A phenylalanine stands out from one helix of this site, with small and aliphatic side chains around it, acidic residues on either side and a proline-containing loop nearby. The target is a Stage 0 sporulation protein A homolog from Bacillota, possibly a single domain of it, and the binder is a 63-residue minibinder.

Target: MRKILIADDEISLRFLISETLDDDDSEIYQAKDGQEALELVYEKKPDLLILDVMMPKLTGYEVIEKLGTDKGNMKIMLLTAKAQLSDREKAMESGADYFLTKPFSPMELLDKVDNIFQLHSKKEEEL

Starting binder: SSRYRREARRLAREGGEEGELLLDAILRFYDPNDPDADPYFEMMARKMPRHAPLLDVLRKIKQ

A model of the two together, with the target as the first chain:
């Protein structure tokens, strides 16, 4: 069972990501801002946090900072605007594990998420 | 074309909040020229059969 939390303040994007990733093996949670995202991470213990940078209350970077080591084995994928070099460097230094630039193709989203879970499943089997 | 856009808006309204969200998301956030979008539209039509007519019209707008 794949537990995925989607944190983005844009309701239509949250809806589309949720519908894209929804399947019988996934549990999808939604947060509308950074504070709710933080609360749901502790409550639901998702395997993947899909986290927008620009949100009310707490930014995606502030959510990552507040989690610190409490992140544990959860993977974080940041949703970033425009792939400027400085934005990518900041995302990579933030403690996020992956990033995806908006706008993204539907297949890019699916491939990215599937690879994240496939890689972790493979790694666990080898251990 | 404007015909397909008008039809998409009508279908989105008939689909309620979910239909409107789907229209807004696709028109705002996905690359309309993405060659990988067609399999995505087909998958979403299967997941949300009540929105299949809207998704089909949105595919035609992207052509």

All structures and binding effects here come from computation, not measurement.

The binder's second helix lies along target S12, F15 and L16. The following loop passes target S105 to M107, and the third helix meets target E19, T20 and L110. Every substitution is in the binder, and each candidate is made from and compared with the best design so far, the template.

## Candidate 1: A25→L

A25→L is predicted to bind far more weakly than the template. The alanine, in the second helix, rests against target S12 and L16. With leucine there is no reliable bound pose, so the new contacts cannot be read.

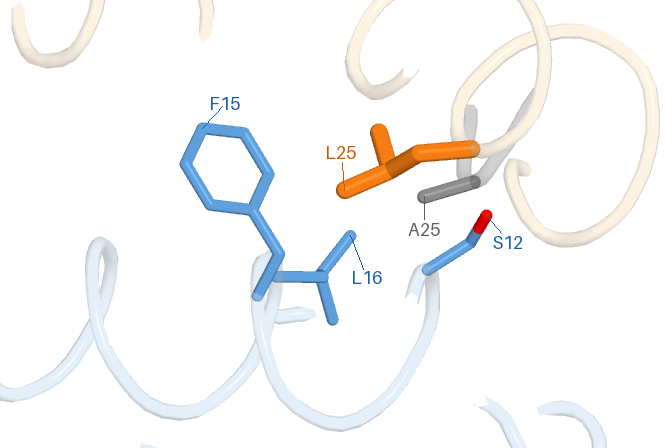
A25→L beside target S12, F15 and L16, with the old side chain in gray, the new one in orange and target residues in blue. The close-ups each come from a single predicted structure, whose polar contacts are dashed; a bond that most other predictions lack is treated as absent in the text.

## Candidate 2: A25→W

The A25→W change seems to do little to predicted binding. Tryptophan keeps target S12 and L16 and reaches L13 and P106, while binder M43 and M48 lose their hold on target L110 and E19. Gains and losses may cancel. Since this large ring is tolerated, size alone cannot explain the leucine result.

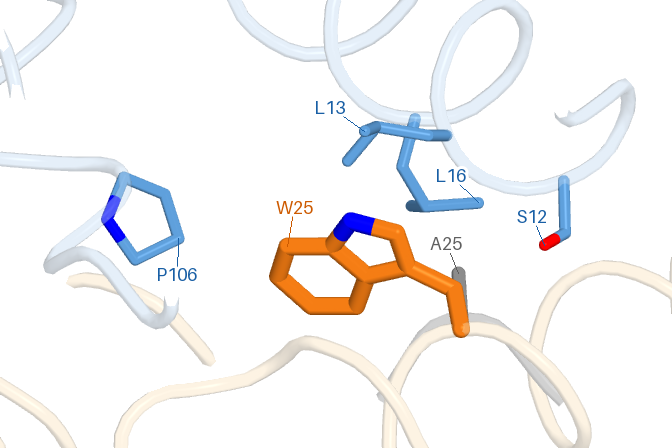
A25→W with target S12, L13, L16 and P106.

## Candidate 3: M44→L

The M44→L variant shows much poorer computed binding. Methionine in the third helix lies against target E19, and the variant has no dependable pose. A flexible, unbranched chain may fit along that glutamate better than a branched one.

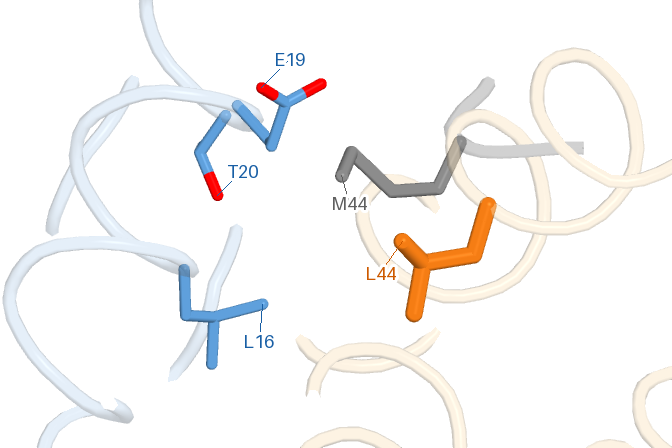
M44→L, laid onto the template's pose, with target L16, E19 and T20.

## Candidate 4: D24→E, F29→W, D34→N

One would expect D24→E with F29→W and D34→N to bind far more weakly than the template. Binder D24 and D34 hydrogen-bond to target S12 and S105 respectively, and F29 sits against target E10 and L13. The variant finds no convincing pose, and the blame cannot be divided among its substitutions.

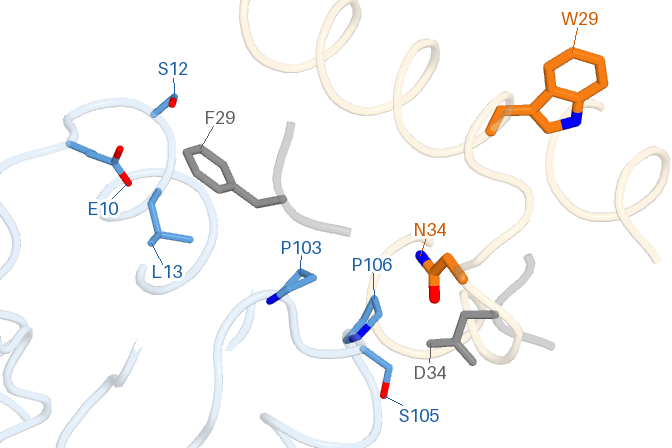
F29→W and D34→N, laid onto the template's pose, near target E10, S12, L13 and S105.

## Candidate 5: L21→F, K47→F

For L21→F with K47→F, the prediction is greatly weakened binding. Binder L21 covers target I11, S12 and F15, while K47 hydrogen-bonds to the target backbone at E19, T20 and D22. No trustworthy pose remains. A phenyl ring cannot donate those bonds, though the ring at 21 could also be responsible.

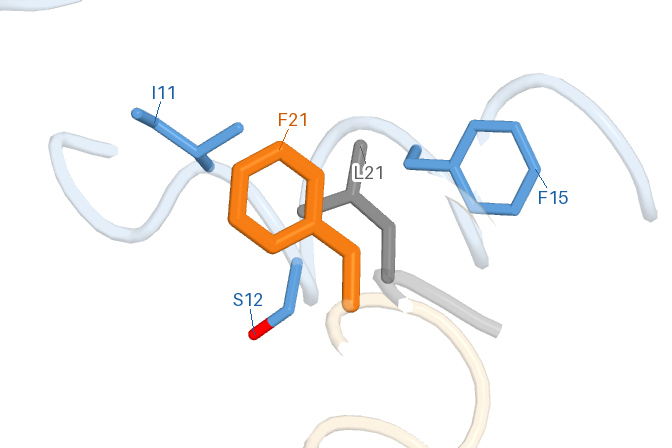
L21→F with target I11, S12 and F15.

## Candidate 6: Y40→H

The Y40→H change seems to hurt badly in the prediction. This third-helix tyrosine hydrogen-bonds to target T20 and packs against T20 and P106. Histidine leaves the pose uncertain, perhaps because its shorter, more polar ring cannot do both jobs.

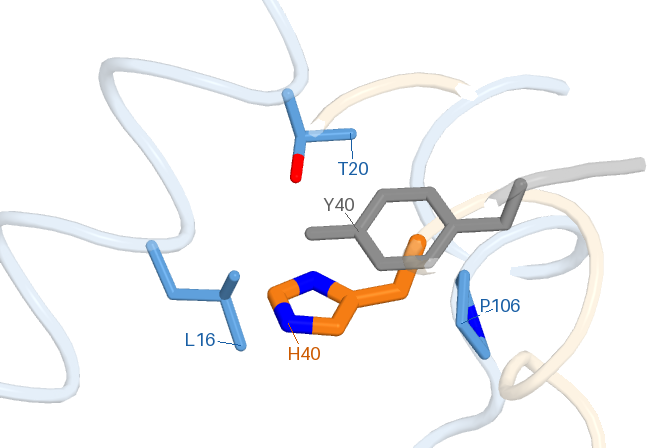
Y40→H, laid onto the template's pose, with target L16, T20 and P106.

## Candidate 7: L21→V

The L21→V variant shows better predicted binding and becomes the template. Valine keeps target S12 and F15 but lets go of I11. Further along, binder F29 and D31 gain backbone hydrogen bonds to target F104, which D31 also leans on. The benefit may come from the binder settling against that loop.

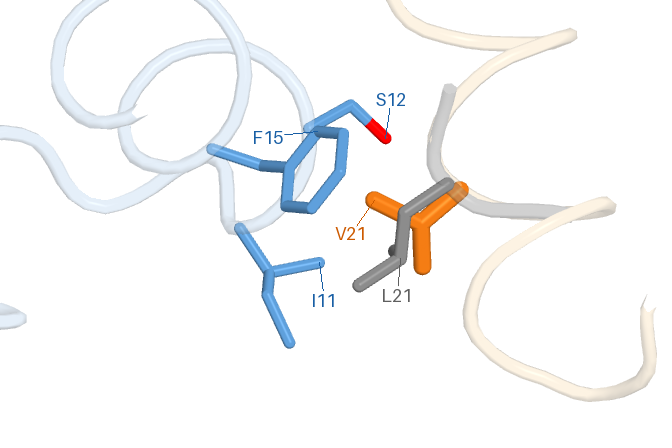
L21→V with target I11, S12 and F15.

## Candidate 8: A25→P

One would expect A25→P to bind much less tightly than the template. Proline adds target L16 to alanine's contact with S12, but binder D24 now sits close to target E10, acid against acid. Proline also lacks the backbone NH that a helix uses, so distortion is a plausible cause.

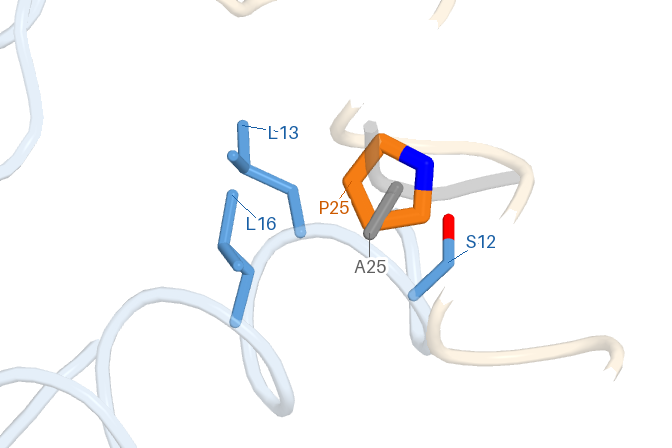
A25→P with target S12, L13 and L16.

## Candidate 9: D34→N, Y40→N, K47→N

With D34→N, Y40→N and K47→N, computed binding is sharply weakened. The original residues hydrogen-bond to target S105, T20 and the E19 and D22 backbone, respectively. The variant has no reliable pose. Asparagine can form such bonds, but probably lacks the reach of tyrosine or lysine.

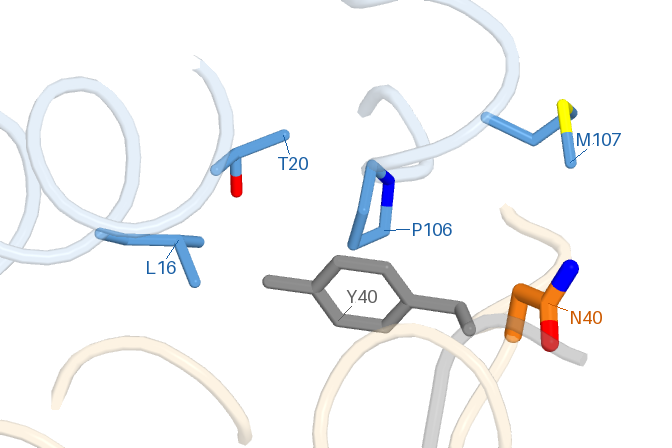
Y40→N with target L16, T20, P106 and M107.

## Candidate 10: P39→R, D56→E

P39→R with D56→E seems to help predicted binding, and both go into the template. Proline 39 has no lasting target contact, and arginine only grazes target M107. Position 56, in the fourth helix, makes no steady contact either way. The contacts do not explain the gain.

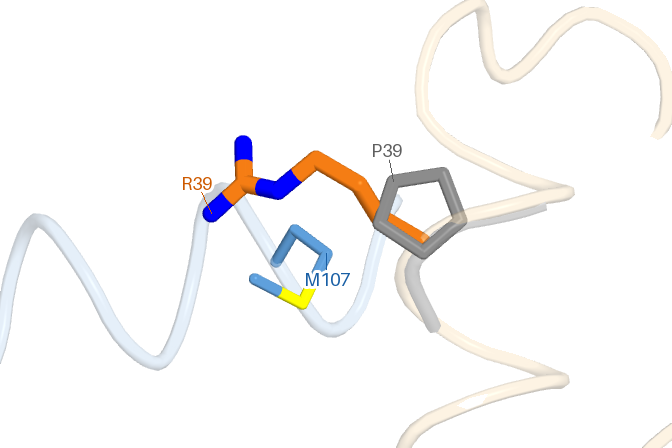
P39→R beside target M107.

## Candidate 11: A25→P

On the updated template, the A25→P variant again shows far poorer predicted binding. Proline extends the contact from target S12 to L13 and L16, yet binder D24 again approaches target E10, and binder Y40 loses target L16. Touching more of the target need not mean fitting it better.

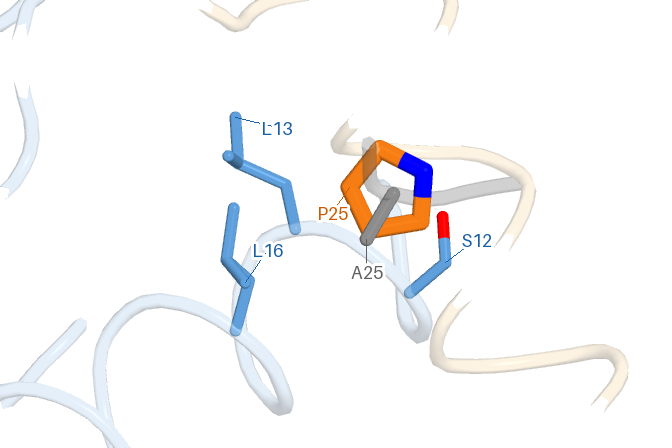
A25→P with target S12, L13 and L16.

## Candidate 12: D24→R, R28→A

One would expect D24→R with R28→A to bind more weakly than the template. Arginine 24 merely brushes target S12, where aspartate made a hydrogen bond. Alanine 28 gives up a salt bridge to target E10 for a faint touch on P103. Either loss could matter, and moving the arginine one turn back does not replace the bridge.

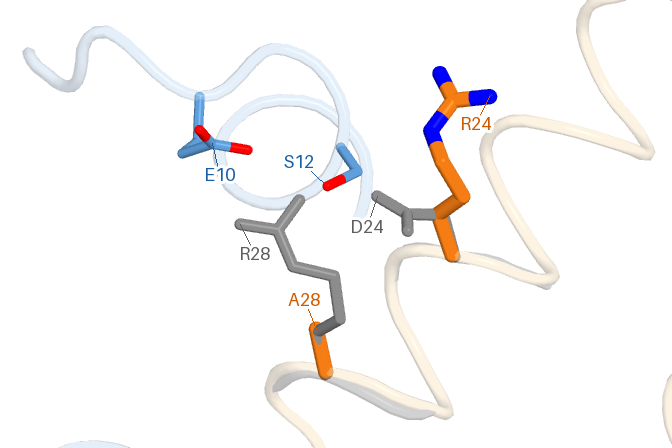
D24→R and R28→A with target E10 and S12.

## Candidate 13: A25→V, D36→E, Y40→K

For A25→V, D36→E and Y40→K together, the prediction is much weaker binding. In the template, A25 touches target S12, D36 touches M107, and Y40 spans L16, T20, P106 and M107. No credible pose emerges. Trading that ring for a charged chain is one suspect, as is valine's branching within the helix.

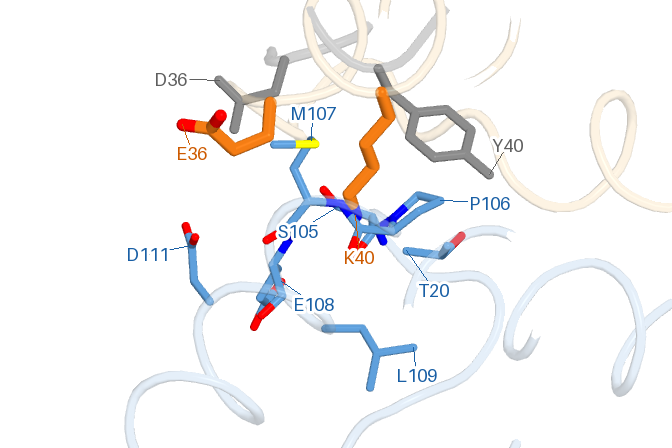
Y40→K and D36→E, laid onto the template's pose, near target T20, S105, P106 and M107.

## Candidate 14: F29→W, R39→V, Y40→L

The F29→W, R39→V and Y40→L combination seems to hurt predicted binding greatly. Tryptophan keeps the phenylalanine's contacts, adds target K102 and hydrogen-bonds to S12, while valine sits more closely on M107 than arginine did. Leucine 40, however, retains only target P106 and loses the T20 hydrogen bond. That looks the likeliest cost, though it is not isolated here.

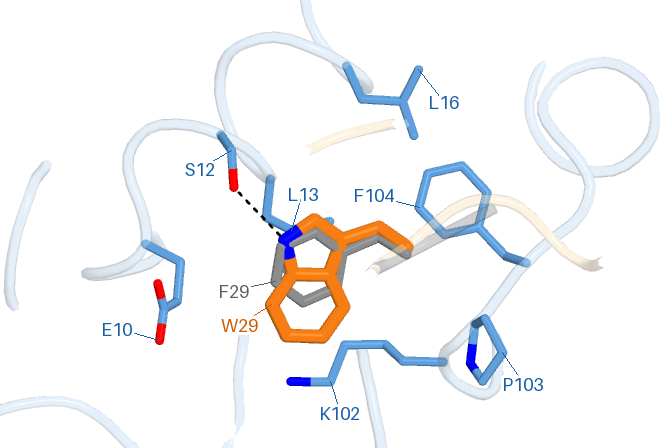
F29→W with target E10, S12, L13, K102 and F104.

## Candidate 15: F29→L, D31→W

The variant with F29→L and D31→W shows much poorer modelled binding. Leucine holds target S12 and L13 but drops E10. Tryptophan, in the binder loop, lies on target F104 and S105, but neither position keeps its backbone hydrogen bond to F104. Binder E18 and D24 also end up near target E19 and E10, suggesting a shift that brings like charges together.

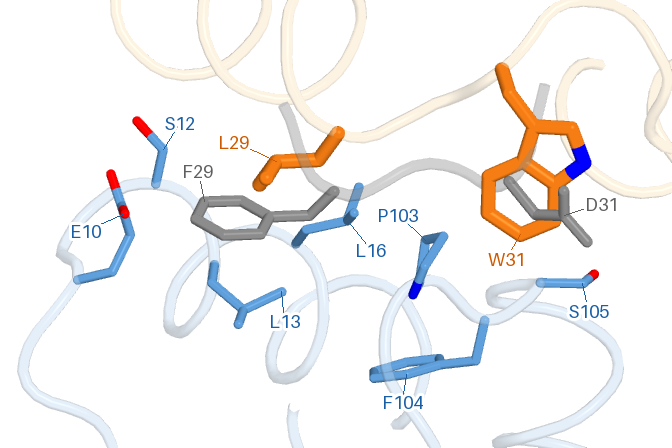
F29→L and D31→W with target E10, S12, L13, F104 and S105.

## Candidate 16: E18→F, F29→V

One would expect E18→F with F29→V to bind far less tightly than the template. Phenylalanine 18 meets target F15 just as glutamate did. Valine 29 keeps target L13 and the backbone bond to F104 but falls short of E10 and S12. The lost coverage may be the problem, although both substitutions could contribute.

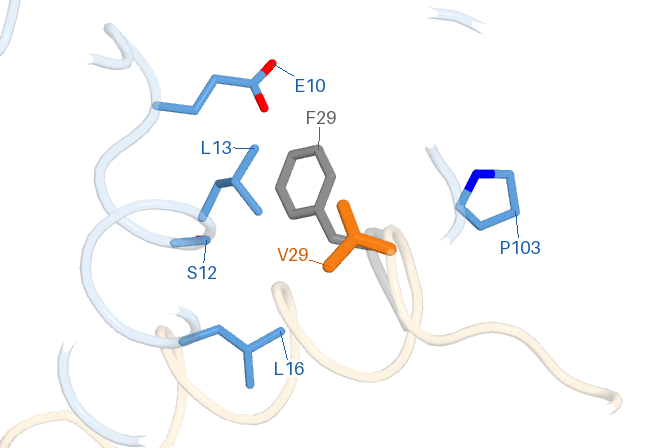
F29→V with target E10, S12 and L13.

## Candidate 17: V21→A, K47→R

With V21→A and K47→R, predicted binding is about unchanged, and the template stays. Alanine still touches target S12 and F15, though not I11, which valine reaches in this template. Arginine keeps lysine's bonds to the target backbone at E19 and D22 and adds T20. Both may be tolerated, or their effects may offset.

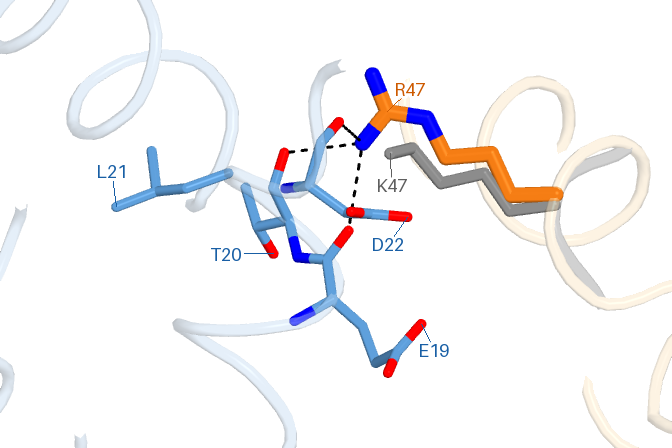
K47→R with target E19, T20 and D22.

## Candidate 18: F29→D

The F29→D change seems to hurt computed binding severely. Aspartate keeps target L13 and the backbone bond to F104, but loses the ring's packing on E10 and S12 and puts a negative charge beside E10. Repulsion and lost surface probably both count, and the backbone bond alone does not appear to be enough.

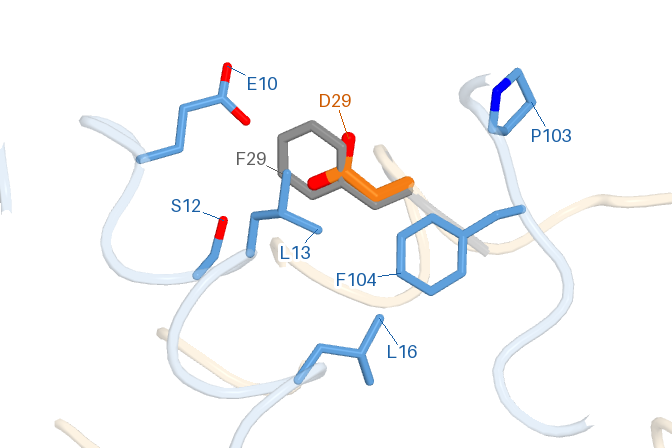
F29→D with target E10, S12, L13 and F104.

## Candidate 19: V21→L, E42→R, K62→L

The variant with V21→L, E42→R and K62→L shows better predicted binding and becomes the template. Leucine 21 touches target I11, S12 and F15, as valine did, and positions 42 and 62 have no steady target contact before or after. Binder A25 and I26 gain target L16 and R39 settles on M107, while F29 loses S12 and Y40 loses L16. No single substitution can be credited, but valine's earlier advantage over leucine may depend on context.

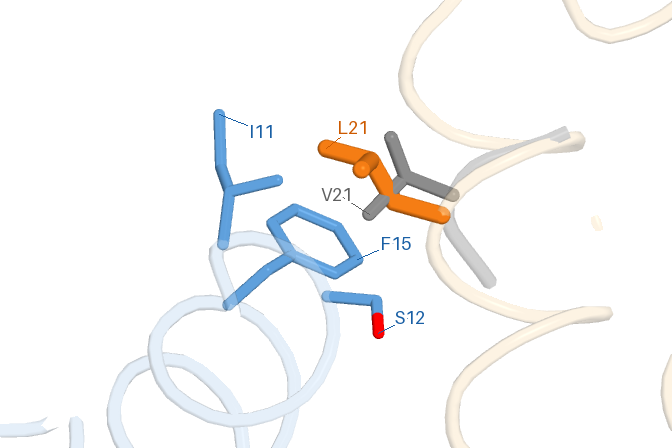
V21→L with target I11, S12 and F15.

## What the target wants

Candidate 19 is the best design overall, with a confidently modelled interface and far better predicted binding than the start.

Final binder: SSRYRREARRLAREGGEEGELLLDAILRFYDPNDPDADRYFRMMARKMPRHAPLLEVLRKILQ

Position 21 is back to leucine, so the net substitutions are P39→R, E42→R, D56→E and K62→L. Only R39 steadily contacts the target, lying on M107 and forming a salt bridge with D111.

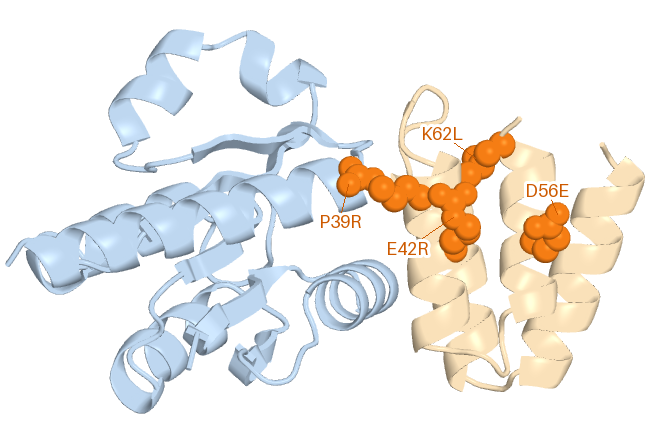
The final complex, with the target in pale blue, the binder in pale orange and side chains that differ from the start as orange spheres.

The predictions favor keeping two aromatic anchors on the binder: F29 over target E10 and L13, and Y40 between target T20 and P106, hydrogen-bonded to T20. Every candidate replacing either fares much worse, though only F29→D and Y40→H test them alone. They also favor an aliphatic residue at binder 21 against target F15, alanine at 25 (tryptophan is tolerated) and methionine at 44 along target E19.

Around that core, the favored designs pair binder D24 and D34 with target S12 and S105, and R28 with target E10. They keep a long basic side chain at 47 for the target backbone near E19 and D22, and backbone bonds from binder 29 and 31 to target F104. These preferences are less certain, because they rest on combined substitutions and modelled contacts.

The predictions argue against leucine or proline at binder 25, leucine at 44, smaller replacements for either aromatic anchor, and negative charge close to target E10.